# Antibody Fv design against an MI domain-containing protein

A histidine in a proline-rich loop marks this site on an MI domain-containing protein from Mesangiospermae, with an acidic loop and helical surface nearby. The binder is an antibody Fv. All structures here are models, and every effect on binding is a prediction drawn from them.

Target: MNGKMAGIMFESVLSSLEDAVNDAPKAPEFLGRIFAKVVMEDMAPLRDIGRLLCEGGEEPGCLRESGLAADVLGNIFETIKLERGDTVLDEIRASSNLPLQDFRPLHPIKSKLDAFF

Starting design: VH: EVQLQESGPSLVKPSQTLSLTCSVTGDSNSRGVWSWIRKFPGNKLEYMGYIYGRDKTEYHPSLKSRISITRDTSKNQHYLQLSSVTTEDTATYYCANSYYVYWGEGTLVTVSA VL: DIVLTQSPATLSVTPGDSVSLSCRASQSISDRLHWYQQKSHESPRLLIKYASTLVSGIPSRFSGSGSGTDFTLSINSVETEDFGMYFCQQAKDNPITFGGGTKLEIK

Structure prediction before any mutation:
């Protein structure tokens, strides 16, 4: 599957994530593991996944403000840490230039990203 | 430019229900976290509660028995209901959204016999 | 509830002065502190999120620092449009709480 087709598929999955969580509360964890493999297999850079999380959902920003974007990203980091270790995670984070503060909602909505600040 | 506007009665009698509406102009569709905050005489702020995601709410514990925050996404409106008001509920009421830097303009509600 | 204590209650300055406003939390809130400004006859606006992140569109003379329990909002070279009320707000735990405010006024 080429990069454009993968991006379209990821956008479609993200557009339904808020609904999916009602029926499958672990959807952010599963999606985080999938995206982590995409990053670790060098199929897409973390920066592109981060952009999809910030811009995705039913409309731009809705995943950030519900805490789901942060939750997916935290699961990505946790998966990379568990499978490849802290050094690899730190290298991937550094090269991504992701502004992690942009993934945090202003309200005390908990997420997996909290452990990585 | 996006603006938030609170509307509702400026005078409410004790024991009645205070009902306020937050409307958005300049943007036809807005999500995020919608909040109600009030400012008492003397500049004391209280975060009353907020609604997010699929209508999840968090309320200030002191208000939990008499507050309701709801929304109608088709109208791009959010609502506050506060039942059994007393004169201690006299305040300026603001709505806010996590995407917008400015809160609403605020509406003064006086609770008086 | 997490209590935020702002000091001083009032700060009288001349335009051009540099000032610091204090906010202390009753327990550690890490960096989960936001600063708001409310000028006379205006809506409150967000200045700084997460203790130190300047909100887009806010002048660079504003800065924030601190972590844990002690936080500072600094204004380098106060301008006449900066006079008004400043509130800190914690977002570590529910219920969300505010400090009592600092009034910045002209000397």
């Amino acid at each position: 599957m080429n990069g454009k087709m993968a991006g379209i598929m990821f956008e479609s999955v993200l557009s339904s994530l808020e609904d999916a969580v009602n029926d499958a509360p672990k959807a952010p964890e599963f999606l985080g593991r999938i995206f982590a493999k995409v990053v670790m297999e060098d199929m897409a850079p973390l920066r592109d996944i981060g952009r999809l999380l910030c811009e995705g959902g039913e409309e731009p920003g809705c995943l950030r403000e519900s805490g789901l974007a942060a939750d997916v990203l935290g699961n990505i980091f946790e998966t990379i840490k568990l499978e490849r270790g802290d050094t690899v995670l730190d290298e991937i984070r550094a090269s991504s230039n992701l502004p992690l503060q942009d993934f945090r909602p202003l309200h005390p909505i908990k997420s997996k990203l909290d452990a990585f600040f | 430019e996006v603006q938030l506007q609170e509307s509702g009665p400026s005078l409410v009698k004790p024991s009645q229900t205070l009902s306020l509406t937050c409307s958005v102009t300049g943007d036809s569709n807005s999500r995020g976290v919608w909040s109600w905050i009030r400012k008492f005489p003397g500049n004391k702020l209280e975060y009353m509660g907020y609604i997010y995601g699929r209508d999840k709410t968090e309320y200030h514990p002191s208000l939990k028995s008499r507050i309701s925050i709801t929304r109608d996404t088709s109208k791009n409106q959010h609502y506050l209901q506060l039942s059994s008001v007393t004169t201690e509920d006299t305040a300026t009421y603001y709505c806010a959204n996590s995407y917008y830097v400015y809160w609403g303009e605020g509406t003064l509600v006086t609770v008086s016999a | 509830d997490i209590v935020l204590t702002q000091s001083p209650a009032t700060l009288s300055v001349t335009p051009g002065d540099s000032v610091s406003l204090s906010c202390r939390a009753s327990q550690s809130i890490s960096d989960r502190l936001h600063w708001y400004q409310q000028k006379s006859h205006e809506s409150p606006r967000l200045l700084i999120k997460y203790a130190s992140t300047l909100v887009s569109g806010i002048p660079s003379r504003f800065s924030g620092s601190g972590s844990g329990t002690d936080f500072t909002l600094s204004i380098n070279s106060v301008e006449t449009e900066d006079f008004g009320m400043y509130f800190c707000q914690q977002a570590k735990d529910n219920p969300i709480t505010f400090g009592g405010g600092t009034k910045l006024e002209i000397k």

H: and L: mark the binder's heavy and light chains, each numbered sequentially; unprefixed residues belong to the target. Each round edits the incumbent, the best design so far.

## Round 1: H:N29H + L:A91W

H:Asn29 in CDR-H1 hydrogen-bonds to Glu59, while L:Ala91 in CDR-L3 grazes Leu106, His107 and Pro108. For this variant, predicted affinity falls relative to the incumbent.

The tryptophan packs against all three loop residues, but H:His29 only brushes Glu59, and heavy-chain hydrogen bonds to Glu65 and the Pro60 backbone disappear. The added bulk may disturb how the heavy chain sits.

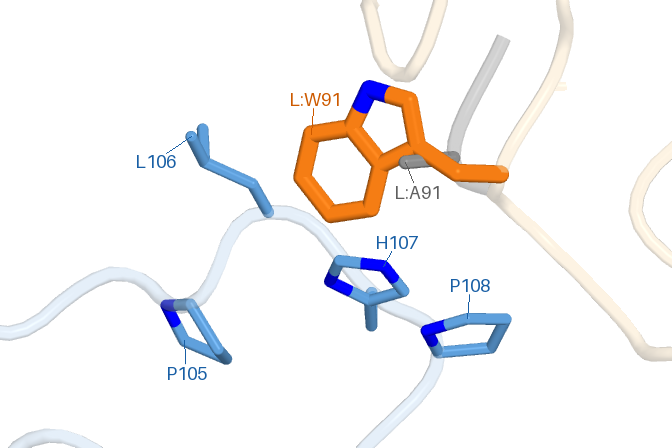
L:A91W beside Pro105 to Pro108, with the old side chain gray, the new one orange and target residues blue. Throughout, dashed lines are the polar contacts of just the one model drawn; some don't hold up in repeat predictions, and the text doesn't count them.

## Round 2: H:R31K + L:D31V

H:Arg31 forms salt bridges with Glu58 and Glu59 and rests on Cys62; L:Asp31 in CDR-L1 pairs with Arg104. Introducing these edits is expected to lower binding.

The lysine pairs with Asp19 and Glu58 and leans on Glu18, while the valine finds no lasting partner. Hydrogen bonds to Glu65 and the Pro60 and Leu106 backbones are lost, which may matter more than the altered charge pairs.

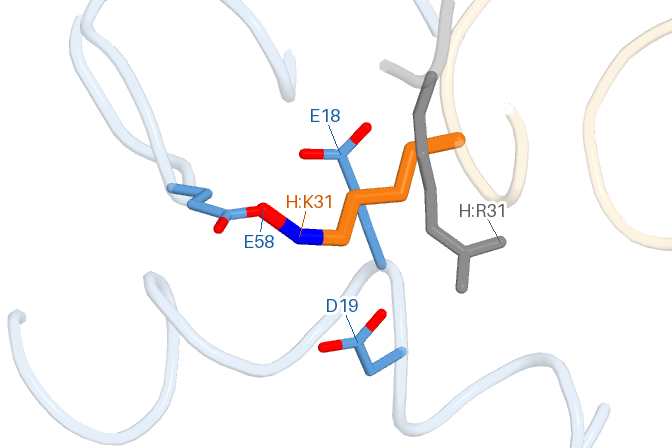
H:R31K with Glu18, Asp19 and Glu58, the old binder overlaid on the new pose.

## Round 3: H:Y50A + L:Y50W

H:Tyr50 in CDR-H2 packs against His107 and Pro108. L:Tyr50 in CDR-L2 lies on Gln101 and Arg104 and hydrogen-bonds to the Pro105 backbone. The variant's modelled grip is about as tight as before.

The alanine hardly reaches His107, while the tryptophan covers Arg104, Pro105 and Leu106. His107 trades its hydrogen bonds from H:Ser35 and H:Tyr47 for ones from H:Glu58 and H:Tyr100. Gains and losses plausibly cancel, and the incumbent stays.

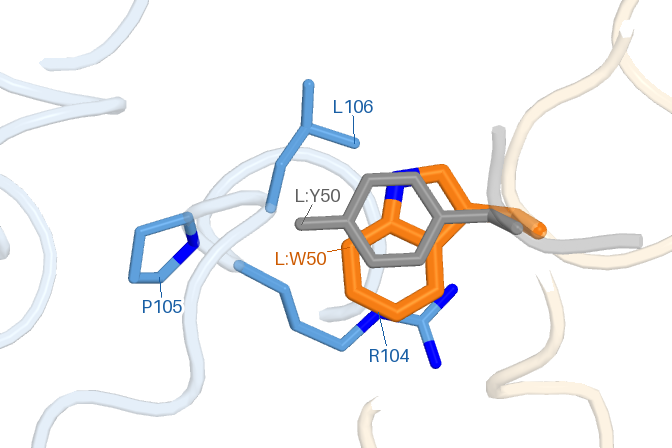
L:Y50W with Arg104, Pro105 and Leu106, the old binder overlaid on the new pose.

## Round 4: H:R31K + L:A91L

These edits replace H:Arg31, which bridges Glu58 and Glu59, and L:Ala91, at the edge of the His107 loop. The predicted takeaway is that binding deteriorates sharply.

The lysine keeps only Glu58. The leucine packs on Leu106, but L:His34 loses its hydrogen bond to that residue's backbone, and contacts with Glu65 fade. As in round 1, a larger residue at L:91 may crowd the interface, though the lysine could share the blame.

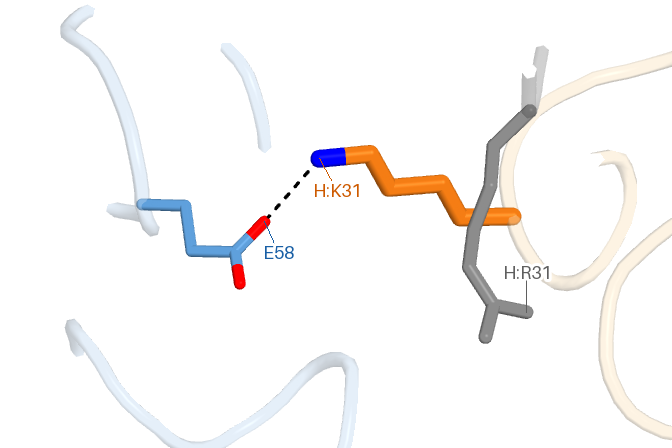
H:R31K with Glu58, the old binder overlaid on the new pose.

## Round 5: H:G53Y + H:V101P

H:Gly53 in CDR-H2 skims Glu18 and Ser66, and H:Val101 in CDR-H3 has no steady partner. With these edits, binding would probably be improved.

The tyrosine lies across Val21, Ser66, Gly67 and Leu68 and hydrogen-bonds to Asp71; the H:Gly32 backbone also gains a bond to Glu18. A ring covering this partly hydrophobic helical patch is the likely benefit, although the proline, still out of contact, could help by stiffening its loop. Both edits carry forward.

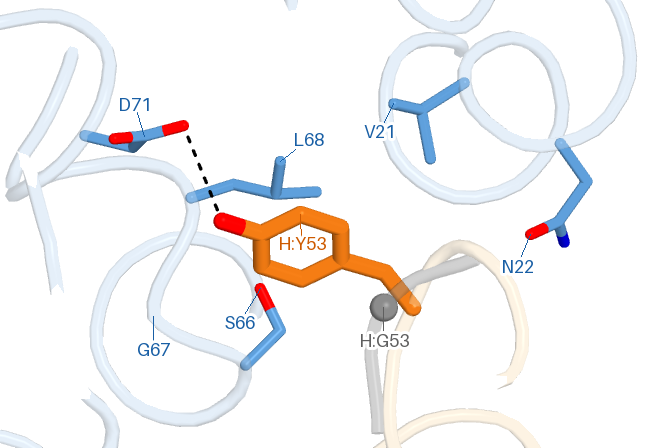
H:G53Y among Val21, Asn22, Ser66, Gly67, Leu68 and Asp71.

## Round 6: H:Y50E + H:S98D

H:Tyr50 now packs on His107 and Ile109 and bonds to the Pro108 backbone. H:Ser98 in CDR-H3 lightly touches Glu65, Leu106 and His107. Computed affinity stays roughly level with the incumbent's.

The pose shifts. The glutamate hydrogen-bonds to His107, and the aspartate pairs with Arg64 and bonds to the Leu106 backbone. These polar contacts seem only to offset the lost ring and lost Glu18 contacts, so neither edit is kept.

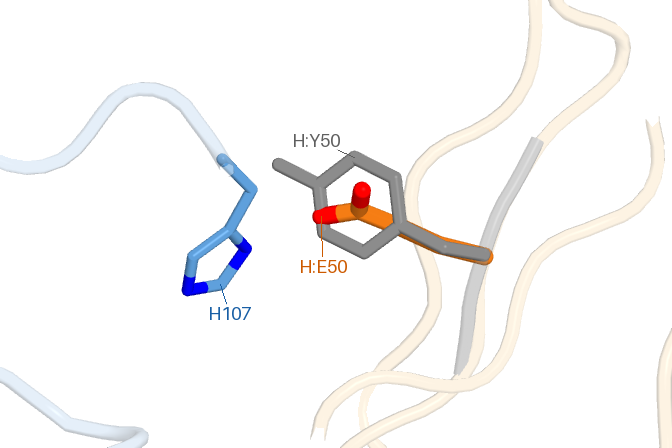
H:Y50E with His107, the old binder overlaid on the new pose.

## Round 7: H:N29H + L:D93Q

In the incumbent, H:Asn29 hydrogen-bonds to Glu58 and L:Asp93 in CDR-L3 just reaches Pro108. Introducing this pair should, by prediction, leave binding about intact.

The histidine makes no steady contact, the glutamine remains peripheral, and the salt bridge from L:Asp31 to Arg104 opens. Neither lost interaction appears essential here. The incumbent stands.

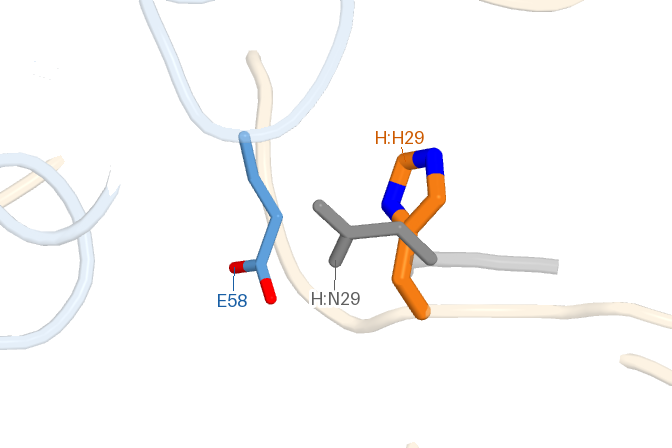
H:N29H near Glu58.

## Round 8: H:Y53K + H:S98K

H:Tyr53 covers the patch from Val21 to Leu68 and bonds to Asp71, while H:Ser98 sits loosely by Glu65 and the His107 loop. The variant's predicted grip is much looser than before.

H:Lys53 pairs with Asp71, reaches the Lys110 backbone and still packs on Gly67 and Leu68, but leaves Val21 and Ser66. H:Lys98 pairs with Glu18. The new salt bridges apparently cannot make up for a broad ring, or for the cost of fitting a long, charged side chain at H:98.

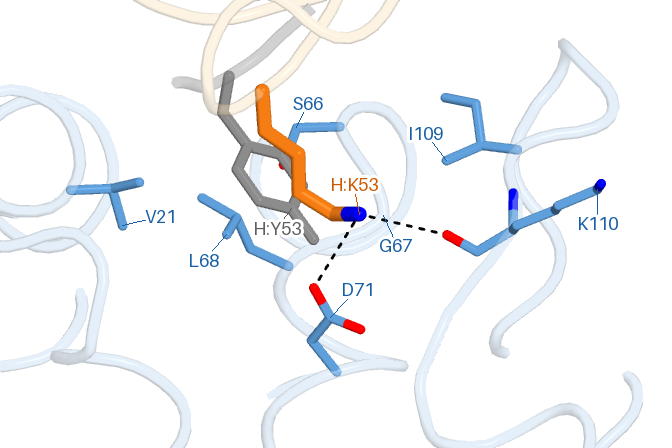
H:Y53K with Val21, Ser66 to Leu68, Asp71, Ile109 and Lys110.

## Round 9: H:R31G + L:R32K

H:Arg31 currently packs on Glu18 and pairs with Asp19 and Glu58. L:Arg32 in CDR-L1 presses against Arg104, a like charge. The takeaway from the models is that binding improves.

The H:Gly31 backbone hydrogen-bonds to Glu58, as does H:Ser30 through both backbone and side chain. L:Lys32 stays clear of the target. Glycine may let CDR-H1 settle around Glu58, and relief of the repulsion at Arg104 may also help. Both edits join the incumbent.

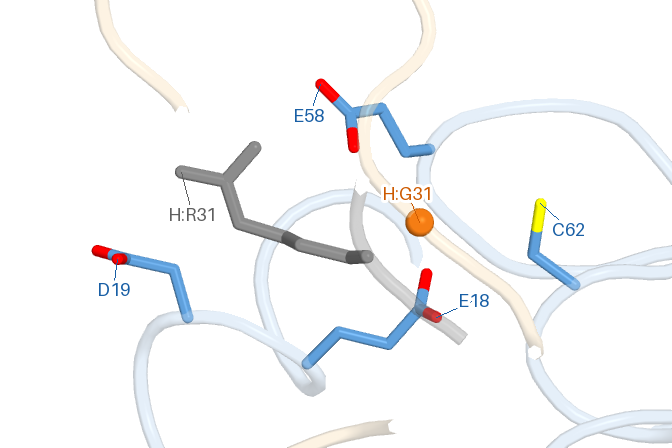
H:R31G with Glu18, Asp19, Glu58 and Cys62.

## Round 10: H:S28N + H:R54F

H:Ser28 in CDR-H1 grazes Glu58, and H:Arg54 in CDR-H2 packs on Val21 and Pro25. If these edits were made, binding would probably be badly compromised.

The phenylalanine keeps that packing and adds Pro28, but the asparagine touches nothing steadily. H:Ser30 lets go of Glu58 and H:Asn29 of Glu59. Loosening CDR-H1 from the acidic loop may outweigh the extra hydrophobic contact, though either edit could cause it.

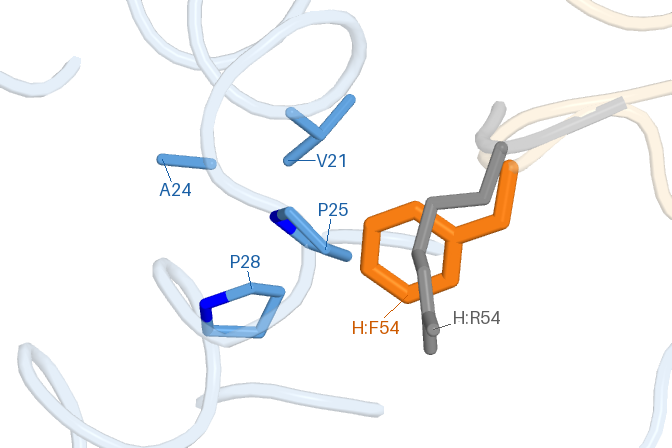
H:R54F with Val21, Ala24, Pro25 and Pro28, the old binder overlaid on the new pose.

## Round 11: H:N29S + H:Y53G

H:Asn29 rests on Glu59, and H:Tyr53 on Val21, Ser66 and Leu68. Predicted affinity falls steeply for this variant.

The serine scarcely meets Glu59 and the glycine scarcely meets Ser66. The hydrogen bonds from H:Ser30 and H:Gly31 to Glu58 also go. Uncovering the helical patch is a likely cause, consistent with rounds 5 and 8, but the CDR-H1 edit may contribute.

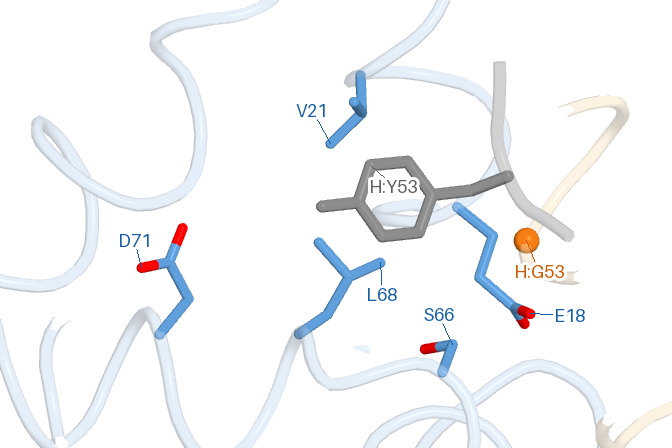
H:Y53G with Glu18, Val21, Ser66, Leu68 and Asp71.

## Round 12: H:S30K + L:H34P

H:Ser30 holds Glu58 through backbone and side chain. L:His34 in CDR-L1 packs on Leu106 and hydrogen-bonds to its backbone. Introducing these edits is predicted to lower binding.

Despite the nearby acids, the lysine finds no partner, and H:Gly31 releases Glu58 too. The proline still packs on Leu106 but cannot donate a hydrogen bond. Weakened anchoring on both target loops probably explains the decline.

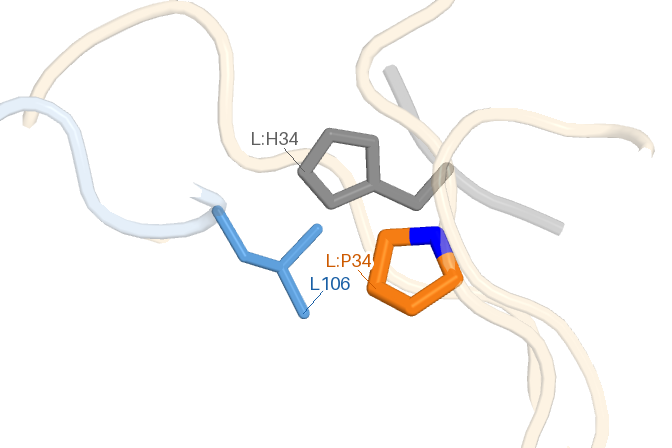
L:H34P beside Leu106.

## Round 13: H:Y100R + L:Y50F

H:Tyr100 in CDR-H3 has no steady target contact. L:Tyr50 packs on Arg104 and Pro105 and bonds to the Pro105 backbone. The variant's computed grip is tighter than before.

The arginine forms a salt bridge with Glu59, and neighboring H:Tyr99 moves off Pro60 and onto Cys62. The phenylalanine retains only the Arg104 packing, and the H:Ser30 side chain gives up its bond to Glu58. Placing a positive charge by the acidic loop is the likelier source of the gain, though it is not tested alone. Both edits are kept.

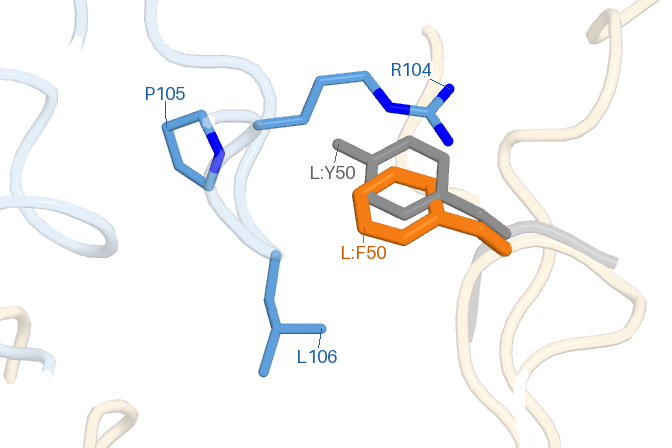
L:Y50F with Arg104, Pro105 and Leu106.

## Round 14: H:Y50T + L:A91I

H:Tyr50 packs on His107 and Ile109, while L:Ala91 lightly touches Leu106 and Pro108. The modelled takeaway is that binding deteriorates severely.

The threonine makes only glancing contact, the isoleucine presses on Pro108, and the pose shifts, breaking the CDR-H1 backbone bonds to Glu58. Variants lacking H:Tyr50 hold level in rounds 3 and 6, whereas every enlargement of L:Ala91 accompanies a loss, so crowding by the isoleucine is the stronger suspect.

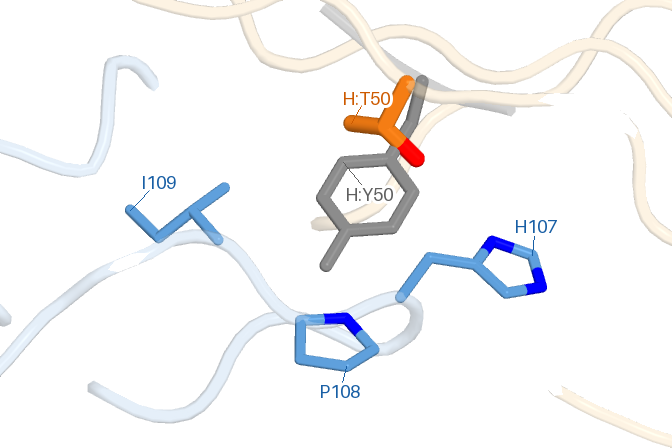
H:Y50T with His107, Pro108 and Ile109, the old binder overlaid on the new pose.

## Round 15: H:S98D + L:N94D

H:Ser98 now packs on Glu65, and L:Asn94 in CDR-L3 brushes Pro108. With these edits, binding would probably be compromised.

L:Asp94 packs on Pro108, but H:Asp98 only skims Leu106, without the Arg64 salt bridge of round 6. Other heavy-chain residues gain bonds to Glu65, while CDR-H1 loses its backbone hold on Glu58. An unpaired negative charge may sit poorly on this acidic surface.

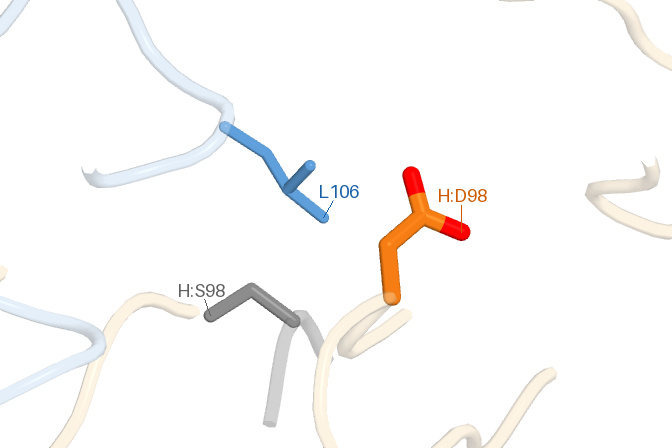
H:S98D near Leu106, the old binder overlaid on the new pose.

## What the target wants from a binder

The best design comes from round 13 and carries H:R31G + H:G53Y + H:Y100R + H:V101P + L:R32K + L:Y50F. It is predicted to bind far better than the start, with a confidently modelled interface.

Final design: VH: EVQLQESGPSLVKPSQTLSLTCSVTGDSNSGGVWSWIRKFPGNKLEYMGYIYYRDKTEYHPSLKSRISITRDTSKNQHYLQLSSVTTEDTATYYCANSYRPYWGEGTLVTVSA VL: DIVLTQSPATLSVTPGDSVSLSCRASQSISDKLHWYQQKSHESPRLLIKFASTLVSGIPSRFSGSGSGTDFTLSINSVETEDFGMYFCQQAKDNPITFGGGTKLEIK

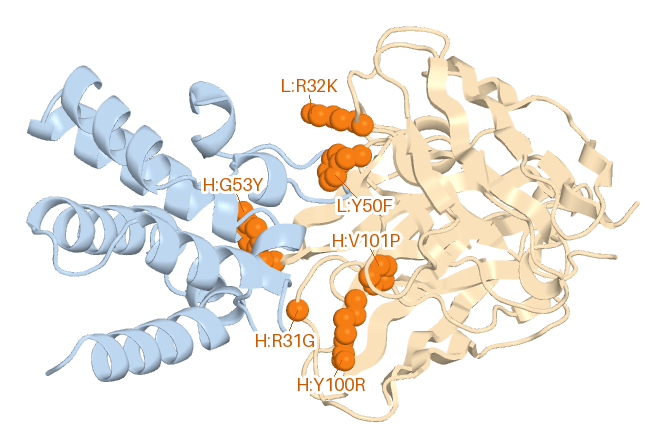
The final complex, with the target pale blue, the binder pale orange and side chains that differ from the start shown as orange spheres.

Edits come in pairs, so preferences at single positions remain inferences. Around His107, the predictions favor hydrogen-bonding side chains at H:35 and H:47, histidine at L:34 to hold the Leu106 backbone, hydrophobic packing from L:Leu46 and L:Ile96, and a small residue at L:91. H:Tyr50 and L:Tyr50 appear more replaceable.

On the helical patch of Val21, Ser66 and Leu68, they favor an aromatic ring at H:53. At the acidic loop, they favor serine at H:30 and glycine at H:31, presenting backbone hydrogen bonds to Glu58, with H:Tyr99 packed alongside and arginine at H:100 reaching Glu59.

The models argue against bulk at L:91, proline at L:34, like charge pressed against Arg104, and anything that pulls CDR-H1 off Glu58. Serine remains the safer choice at H:98, where neither charge brings a predicted gain. Although the site is acidic, none of the variants adding lysine to the heavy chain is predicted to bind better, so positive charge seems useful only where it fits without disturbing these contacts.